Side-chain substitutions in a nanobody modelled against a Curvibacter META domain-containing protein

The target was a META domain-containing protein from Curvibacter, possibly a single domain of the full protein. Its site comprised several strands and neighbouring loops, and the binder was a 117-residue nanobody (VHH). All structures and binding effects described here were computed, not measured in a laboratory.

Target sequence: MVQRSFVRPRFRALPALLATATLLSACAQAPALPELSDTRWQGDGHPPTQLRLDASGQASGFGGCNRFSGRWRIEGGQLRLGPLATTRMMCLTPGGEQEGPFLASLEATRSARLEGGRLLLLDAQGQVLQTLQPAP

Starting nanobody: QVQLQESGGGLVQPGGSLRLSCAASGSTSSIFLAGWYRQAPGKQREPVAISDESGRTEYAEPVKGRFTISRDNAQNKVYLQMNSLKPEDTAVYYCWLFFREDFDESWGQGTQVTVSS

Predicted complex (target, then binder):
């Protein structure tokens, strides 16, 4: 003797299965780094800061008072600059005051992005540290 | 290969004037930043004046209102007009140029300025 089976309702086949499957597309992907070899950049300071990245992995430029030099590379998908060494000239203001923060921002850089022809240098959290124009 | 040569230094009495000139030769790079530095005996080289491409200038406090930096980009020359000279302005004056194409600095050999009675 058999009876009844009210097993029907289980077919909500809507098994959120799909719902769970769809959320994956919310994962943000880190943007690819732009091509930086043999590029020259300048900031808005007075005098304007200067940054050169050459294909040999040398980083060089002007921090507003002193010339600087060091290395740049892509390491584990991250942009790295430094350590940076400087000349040791006495400085005028405000050019001299901008130099420390500028060089620190270069050494804190972990990524970069191009927006409207400007180079954005970003920290590990994606915050903008520097916005640079192409140097002529 | 870029060589900078200063001229216009010399001996002058207090209250006098001099005009320094800096000429670049060798590379044909355009001047991006221009400056004058000075070094008195036993002192560190110090900045005097800086000019950027837009013509914006900065001056050391002791020289504001007395010194004027200017540039002639067509001739690759930079000038320092020094008025109302004082004994404390006595130093070797150095031209400093930052070239756009070279993306590096160059220094002149220096010119002596002596302000004395």
């Amino acid at each position: 003797m058999v009876q009844r089976s009210f097993v029907r309702p289980r077919f909500r086949a809507l098994p959120a299965l799909l719902a769970t499957a769809t959320l994956l597309s919310a994962c943000a992907q880190a943007p690819a780094l732009p091509e930086l070899s043999d590029t020259r950049w300048q900031g808005d300071g007075h005098p304007p800061t200067q940054l050169r990245l050459d294909a040999s992995g040398q980083a060089s430029g002007f921090g507003g008072c002193n010339r600087f030099s060091g290395r740049w590379r892509i390491e584990g998908g991250q942009l790295r600059l430094g350590p940076l060494a400087t000349t040791r000239m006495m400085c005028l203001t405000p050019g001299g005051e901008q130099e420390g923060p500028f060089l620190a921002s270069l050494e804190a850089t972990r990524s970069a992005r191009l927006e409207g022809g400007r180079l954005l240098l970003l920290d590990a959290q994606g915050q903008v540290l520097q916005t640079l124009q192409p140097a002529p | 290969q870029v060589q900078l040569q200063e001229s216009g230094g010399g001996l002058v009495q207090p209250g006098g004037s001099l005009r320094l000139s800096c000429a670049a030769s060798g590379s044909t790079s355009s001047i991006f930043l221009a400056g004058w530095y000075r070094q008195a005996p036993g002192k560190q080289r110090e900045p005097v004046a800086i000019s950027d491409e837009s013509g914006r200038t900065e001056y050391a406090e002791p020289v504001k209102g007395r010194f004027t930096i200017s540039r002639d980009n067509a001739q690759n020359k930079v000038y320092l007009q020094m008025n109302s000279l004082k004994p404390e302005d006595t130093a070797v004056y150095y031209c400093w140029l930052f070239f756009r194409e070279d993306f590096d600095e160059s220094w002149g050999q220096g010119t002596q300025v002596t302000v004395s009675s």

Numbering is sequential along each chain, not by an antibody scheme. The target's strands presented R40, Q50, R52, F62 and R67, mainly to the nanobody's CDR3. Target H46, P47 and P48 faced CDR1 and CDR2, while target M89 to L92 lay largely against the framework. All substitutions were in the nanobody, and each design was built on and compared with the best so far, called the working design.

Design 1 introduced D102→Y in CDR3, and predicted affinity increased. Aspartate and tyrosine both only grazed target R52, so direct contact did not explain the gain. The neighbouring nanobody E101 acquired a backbone hydrogen bond to target R40, suggesting an effect on how the loop sat. Y102 was carried forward.

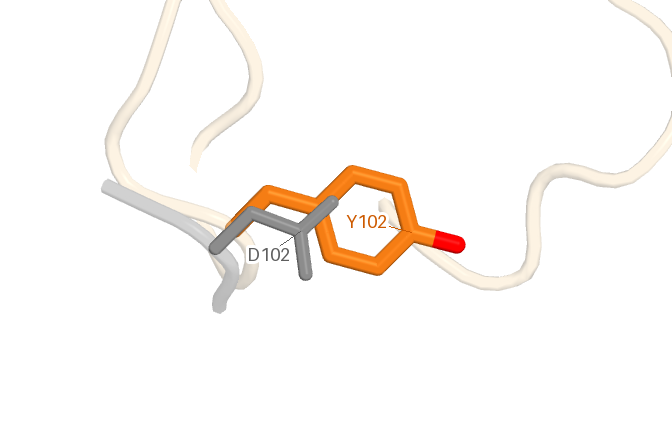
D102→Y, with the old side chain gray and the new one orange; target residues, blue in the close-ups, are too distant to appear here. In every panel, a dashed line is a polar contact in that particular model; only those that persist from model to model count as bonds in the text.

Design 2 combined D52→E in CDR2 with F98→L in CDR3 and outperformed the working design in silico. The longer glutamate lay against target H46 and P47, where aspartate had only brushed P47. Leucine kept the contact with target F62, whose other partners changed as nanobody F32 joined and W96 moved to target M89. Neither substitution could be credited alone, and both were kept.

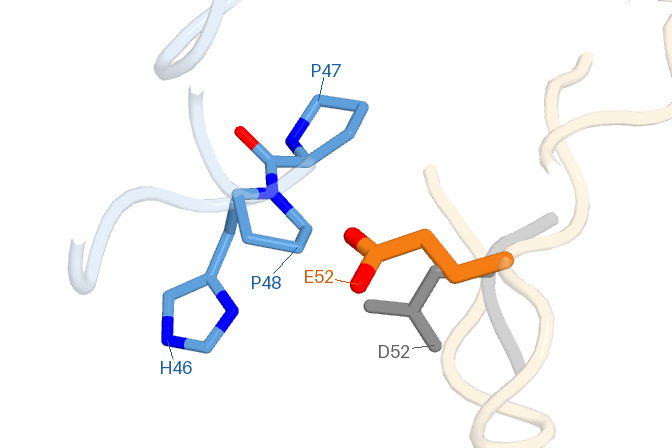
D52→E beside target H46, P47 and P48.

L98→H, in design 3, was predicted to impair binding. Histidine hydrogen-bonded to target Q50 but gave up leucine's packing on target F62, and nanobody R100 lost its hydrogen bonds to target R40 and Q50. A nonpolar side chain probably suited the aromatic F62 better. L98 stayed.

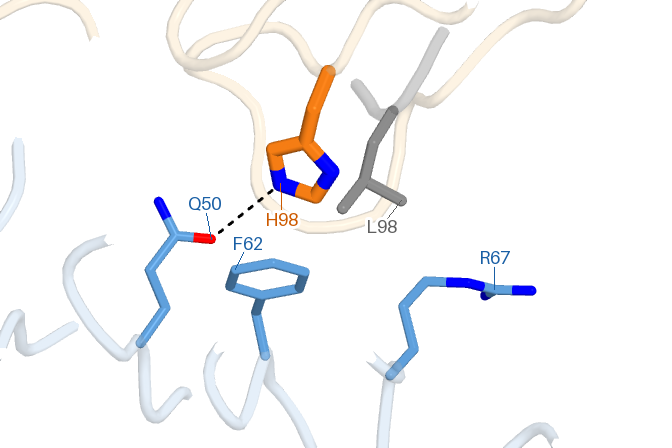
L98→H with target Q50, F62 and R67.

Design 4 paired L33→A in CDR1 with R56→N in CDR2 and scored far below the working design. No reliable binding arrangement emerged. L33 had covered target P47 and F62, and R56 had rested on target H46. Shortening both plausibly removed too much contact surface, although their shares were unresolved. Both were discarded.

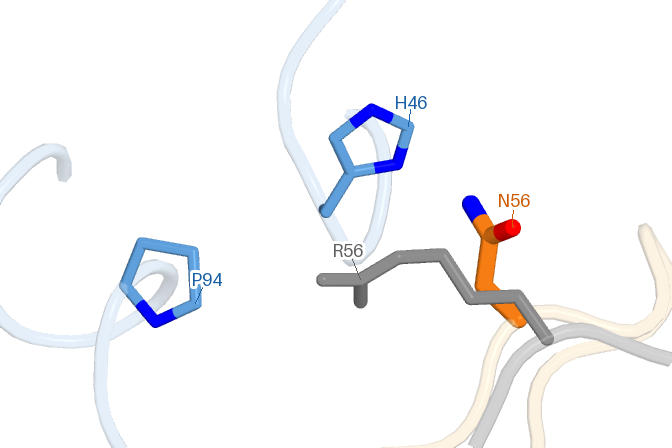
R56→N, overlaid on the earlier pose, near target H46 and P94.

With D104→Q in CDR3, design 5 showed a decrease in predicted affinity. Aspartate had been at the fringe of target R67, and glutamine found no stable partner. Nanobody R100 and E101 also lost backbone hydrogen bonds to the target. The acid may have helped position the loop on this arginine-rich surface, and it was retained.

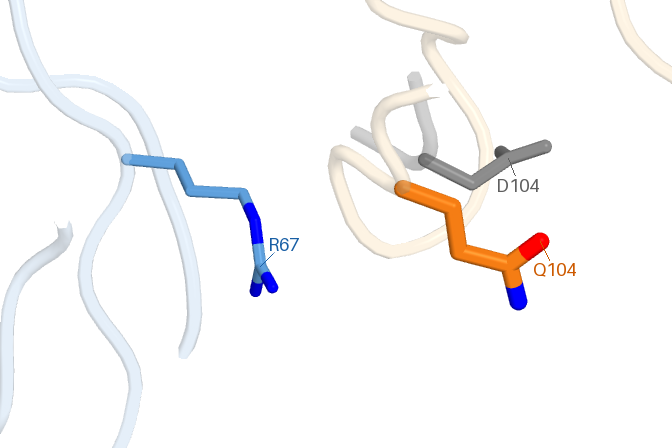
D104→Q near target R67.

Design 6 carried E52→G and Y102→I, which together were predicted to impair binding severely. The complex could not be modelled with confidence. Glycine removed the side chain lying on target H46 and P47, while isoleucine replaced a ring that by now rested on target R52. Either loss could have been responsible, and the pair was dropped.

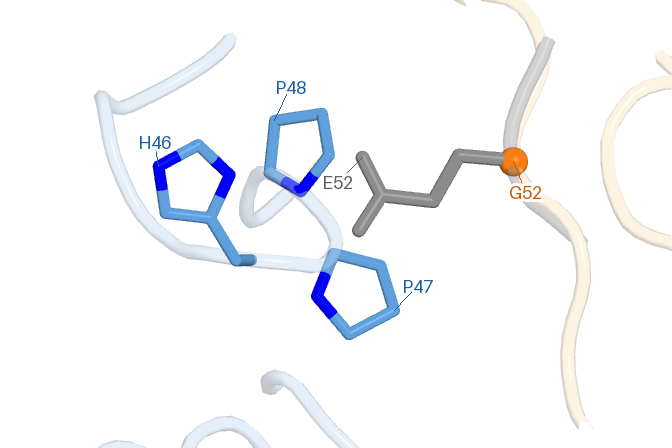
E52→G, overlaid on the earlier pose, with target H46, P47 and P48.

E52→L alone, in design 7, underperformed by a wide margin in silico. Leucine still met target P47 but not H46. Farther away, nanobody E46 lost target M90 and nanobody E58 lost target P94. These losses suggested a change in seating beyond the substituted position, and glutamate remained.

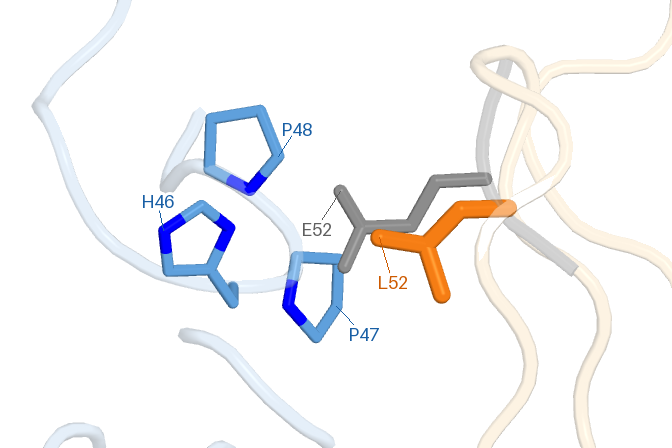
E52→L beside target H46, P47 and P48.

Design 8 made F103→L in CDR3 and scored above the working design. Phenylalanine had lain on target Q50, S60 and G61. Leucine exchanged S60 for R52 and preserved the backbone hydrogen bond to target R67. Nanobody R100 shifted its backbone hydrogen bond from target R40 to R52 and lost its bond to Q50, while nanobody Y102 eased away from R52. Leucine appeared to fit this strand surface better than the rigid ring, and this became the working design.

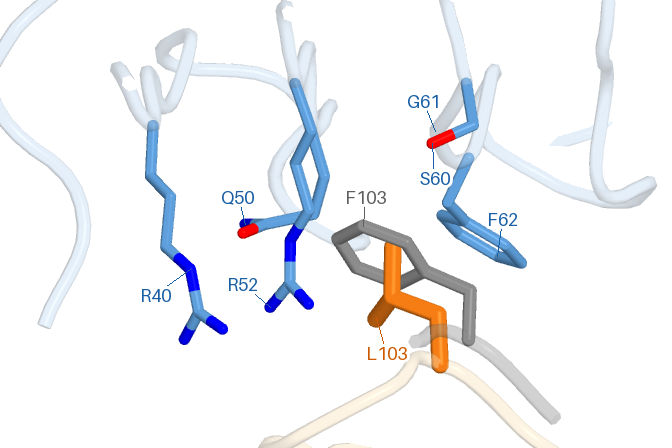
F103→L among target R40, Q50, R52, S60, G61 and F62.

In design 9, R100→Q and Y102→R in CDR3 sharply decreased predicted affinity. The nanobody shifted, and neither new residue held a lasting contact. Position 100 lost its backbone hydrogen bond to target R52 and its contact with target P136, and nanobody E101 and L103 also let go of R52. Repulsion between the new arginine and the target's arginines was one possible cause. Neither substitution was adopted.

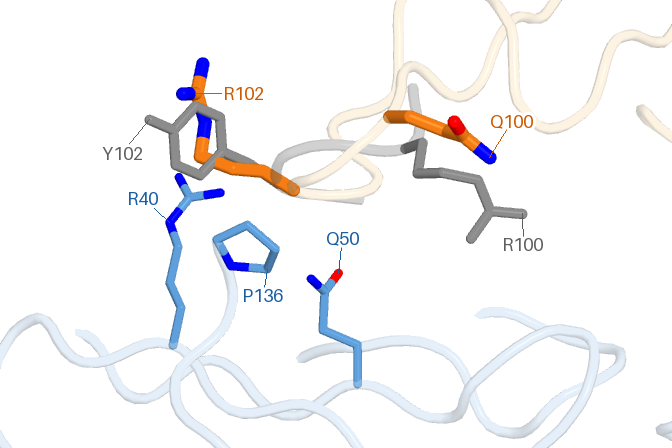
R100→Q and Y102→R, with the old binder overlaid on the new pose, near target R40, Q50 and P136.

Design 10 joined F32→N in CDR1 to R56→M and fell far below the working design in silico. It yielded no dependable pose. The ring of F32 had covered target Q50 and F62, which a small polar asparagine was unlikely to reproduce, but the simultaneous change opposite target H46 prevented firm attribution. The pair was set aside.

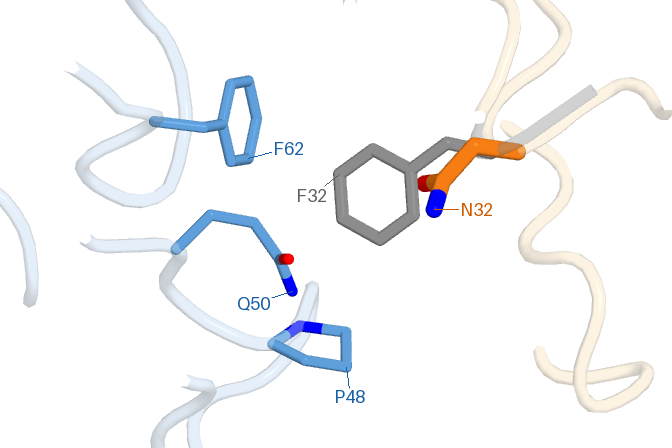
F32→N, overlaid on the earlier pose, with target P48, Q50 and F62.

For L103→I, in design 11, predicted affinity decreased steeply. The backbone hydrogen bond to target R67 survived, but packing on target Q50, R52 and G61 disappeared, as did the salt bridge from nanobody E101 to target R40. Isoleucine branches closer to the backbone than leucine or phenylalanine, so shape, rather than hydrophobicity alone, probably mattered. L103 was kept.

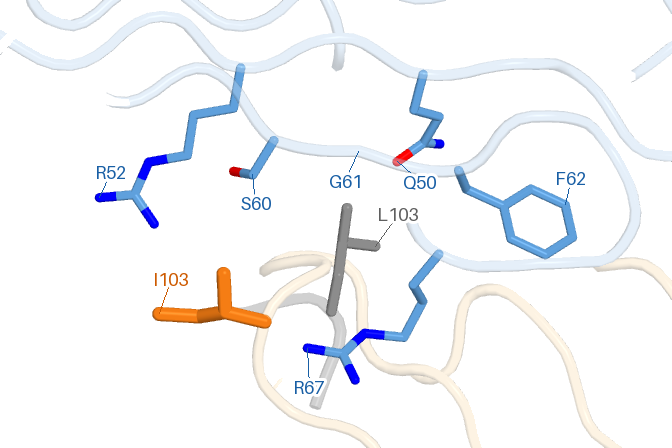
L103→I with target Q50, R52, S60, G61, F62 and R67.

Design 12 combined E52→Y with D104→E and scored below the working design. Glutamate 52 had been touching only target P47; tyrosine added packing on target H46 and a hydrogen bond to its backbone. At position 104, glutamate lost the marginal contact with target R67 despite keeping the charge. The added contacts brought no net benefit, and both substitutions were dropped.

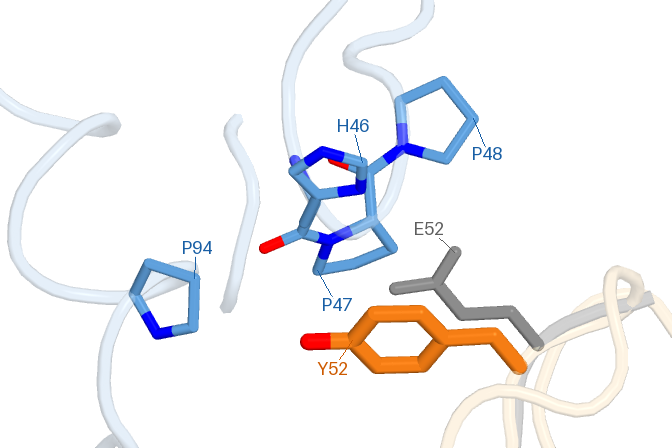
E52→Y near target H46, P47, P48 and P94.

R56→H, in design 13, left predicted affinity essentially unchanged. Histidine rested on target H46 as arginine had, and nanobody E52 gained a hydrogen bond to the same residue. Arginine itself thus seemed dispensable when another side chain covered H46. With no clear gain, R56 remained.

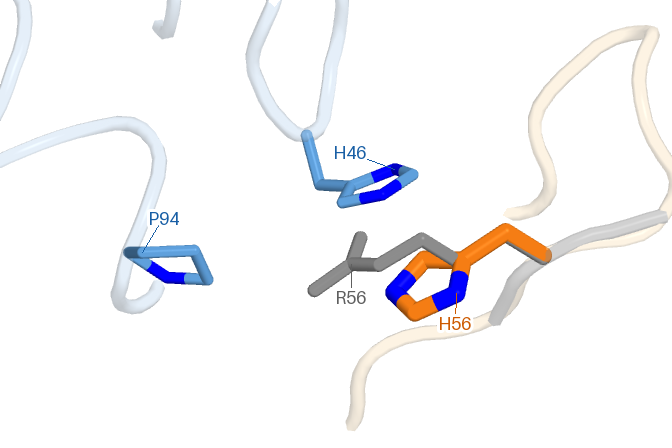
R56→H near target H46 and P94.

Design 14 introduced Y102→F with L103→A and underperformed markedly in silico. F102 took over leucine's former contacts with target Q50, R52 and G61 and the backbone hydrogen bond to R67, leaving A103 at the edge of R67. The loop had apparently slipped by one residue, and nanobody R100 and E101 lost backbone hydrogen bonds to target R52 and R40, respectively. The pair was not carried forward.

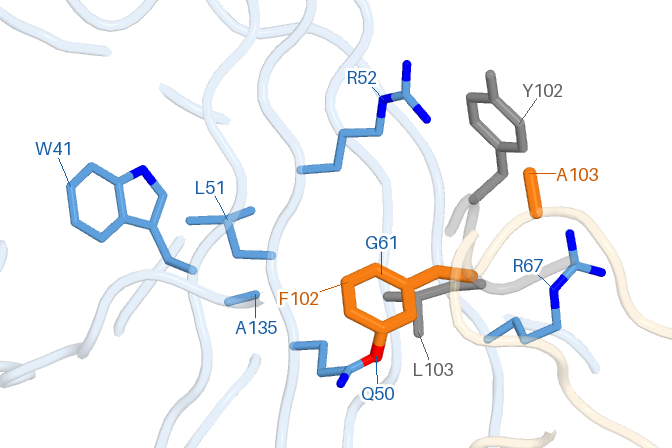
Y102→F and L103→A, with the old binder overlaid on the new pose, among target residues including Q50, R52, G61 and R67.

Design 15 revisited E52→L, now alongside L103, and was predicted to impair binding, though less severely than before. Leucine touched both target H46 and P47, whereas glutamate touched only P47, so lost packing could not explain the result. Glutamate's charge or polarity may have been useful here, and it was retained.

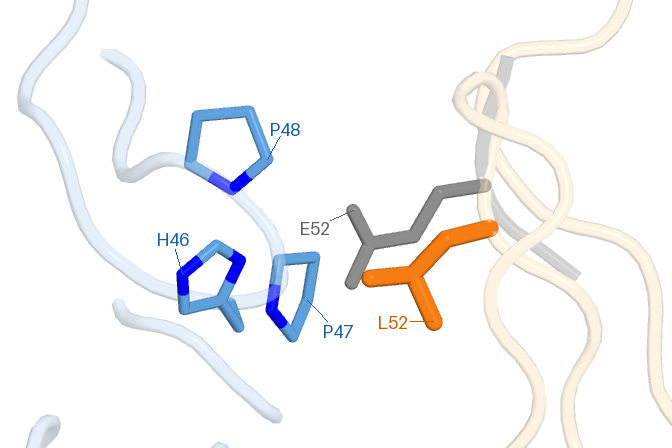
E52→L in the L103 background, beside target H46, P47 and P48.

In design 16, W96→T and R100→W, both in CDR3, caused a large decrease in predicted affinity. W100 spread over target Q42, Q50, A135 and P136 and made backbone hydrogen bonds to R40 and R52. However, T96 lost tryptophan's contact with target M89, nanobody L98 left target R67, and nanobody L103 left target Q50. Either the lost packing or the added bulk could have been costly, and neither change was kept.

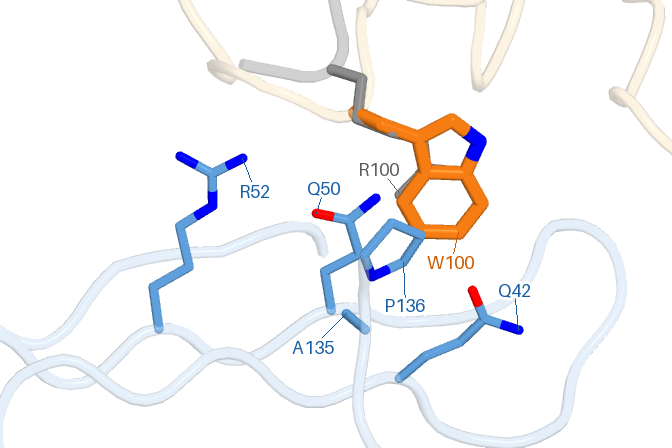
R100→W with target Q42, Q50, R52, A135 and P136.

R100→Q alone, in design 17, scored about level with the working design. Glutamine kept the backbone hydrogen bond to target R52 and the contact with P136, added a hydrogen bond to target Q50, and removed a positive charge near R52. R100 stayed, but this tolerance suggested that the decline in design 9 arose from Y102→R or from the combination.

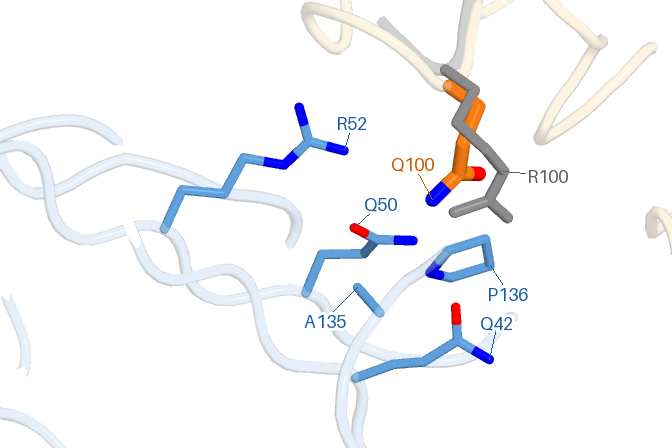
R100→Q with target Q42, Q50, R52, A135 and P136.

Design 18 made F32→P and was predicted to impair binding greatly. Proline scarcely reached target Q50 and lost F62, while nanobody W96 moved from target M89 to F62. Loss of the aromatic ring was a likely cause, consistent with design 10, although proline may also have distorted CDR1. F32 was retained.

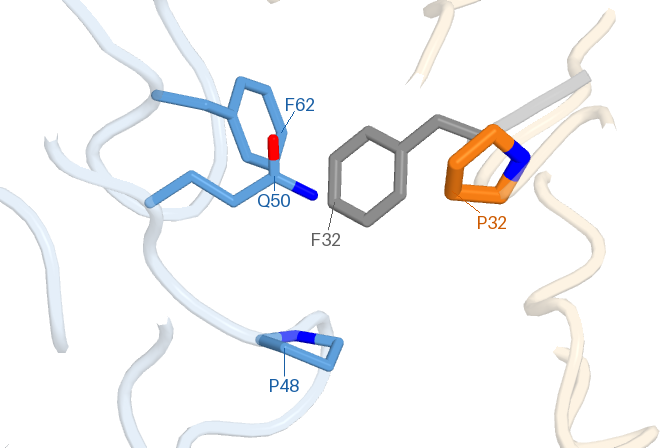
F32→P near target P48, Q50 and F62.

The best design overall was design 8, carrying D52→E, F98→L, D102→Y and F103→L. It scored far above the starting nanobody, and its interface was predicted with confidence.

Final nanobody: QVQLQESGGGLVQPGGSLRLSCAASGSTSSIFLAGWYRQAPGKQREPVAISEESGRTEYAEPVKGRFTISRDNAQNKVYLQMNSLKPEDTAVYYCWLLFREYLDESWGQGTQVTVSS

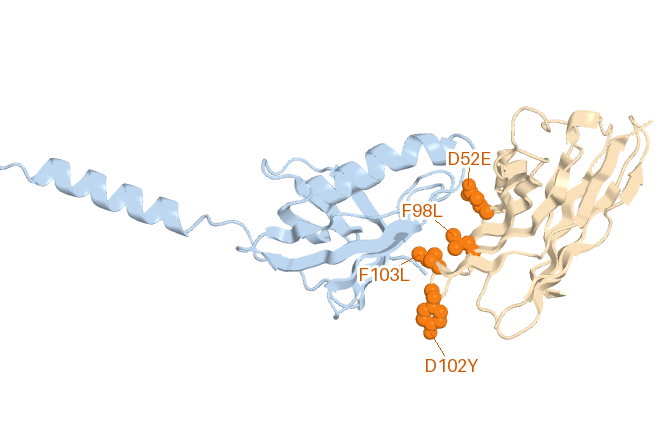
The final complex, with the target pale blue, the nanobody pale orange and the side chains differing from the start as orange spheres.

The predictions favored nonpolar cover for target F62, supplied by nanobody F32, L33 and L98, and leucine at nanobody position 103 against target Q50, R52 and G61. Along the strands, the favored CDR3 made backbone hydrogen bonds to target R40, R52 and R67, with nanobody E101 and E105 forming salt bridges to R40 and R67. Tyrosine at 102 and aspartate at 104 were preferred despite little direct contact. Opposite target H46 and P47, the models favored glutamate at 52 and accepted arginine or histidine at 56; position 100 accepted arginine or glutamine. Nanobody Y37, W96 and W107 enclosed target M89, and nanobody P47 and I50 covered target L92, although none of these was tested alone.

The clearest substitutions to avoid, by these predictions, were proline at 32, leucine at 52, histidine at 98, isoleucine at 103 and glutamine at 104. Shrinking L33, W96 or L103, or placing arginine at 102, was disfavored only in paired changes. Extra contacts at one position were not enough when the surrounding packing and backbone hydrogen bonds were lost.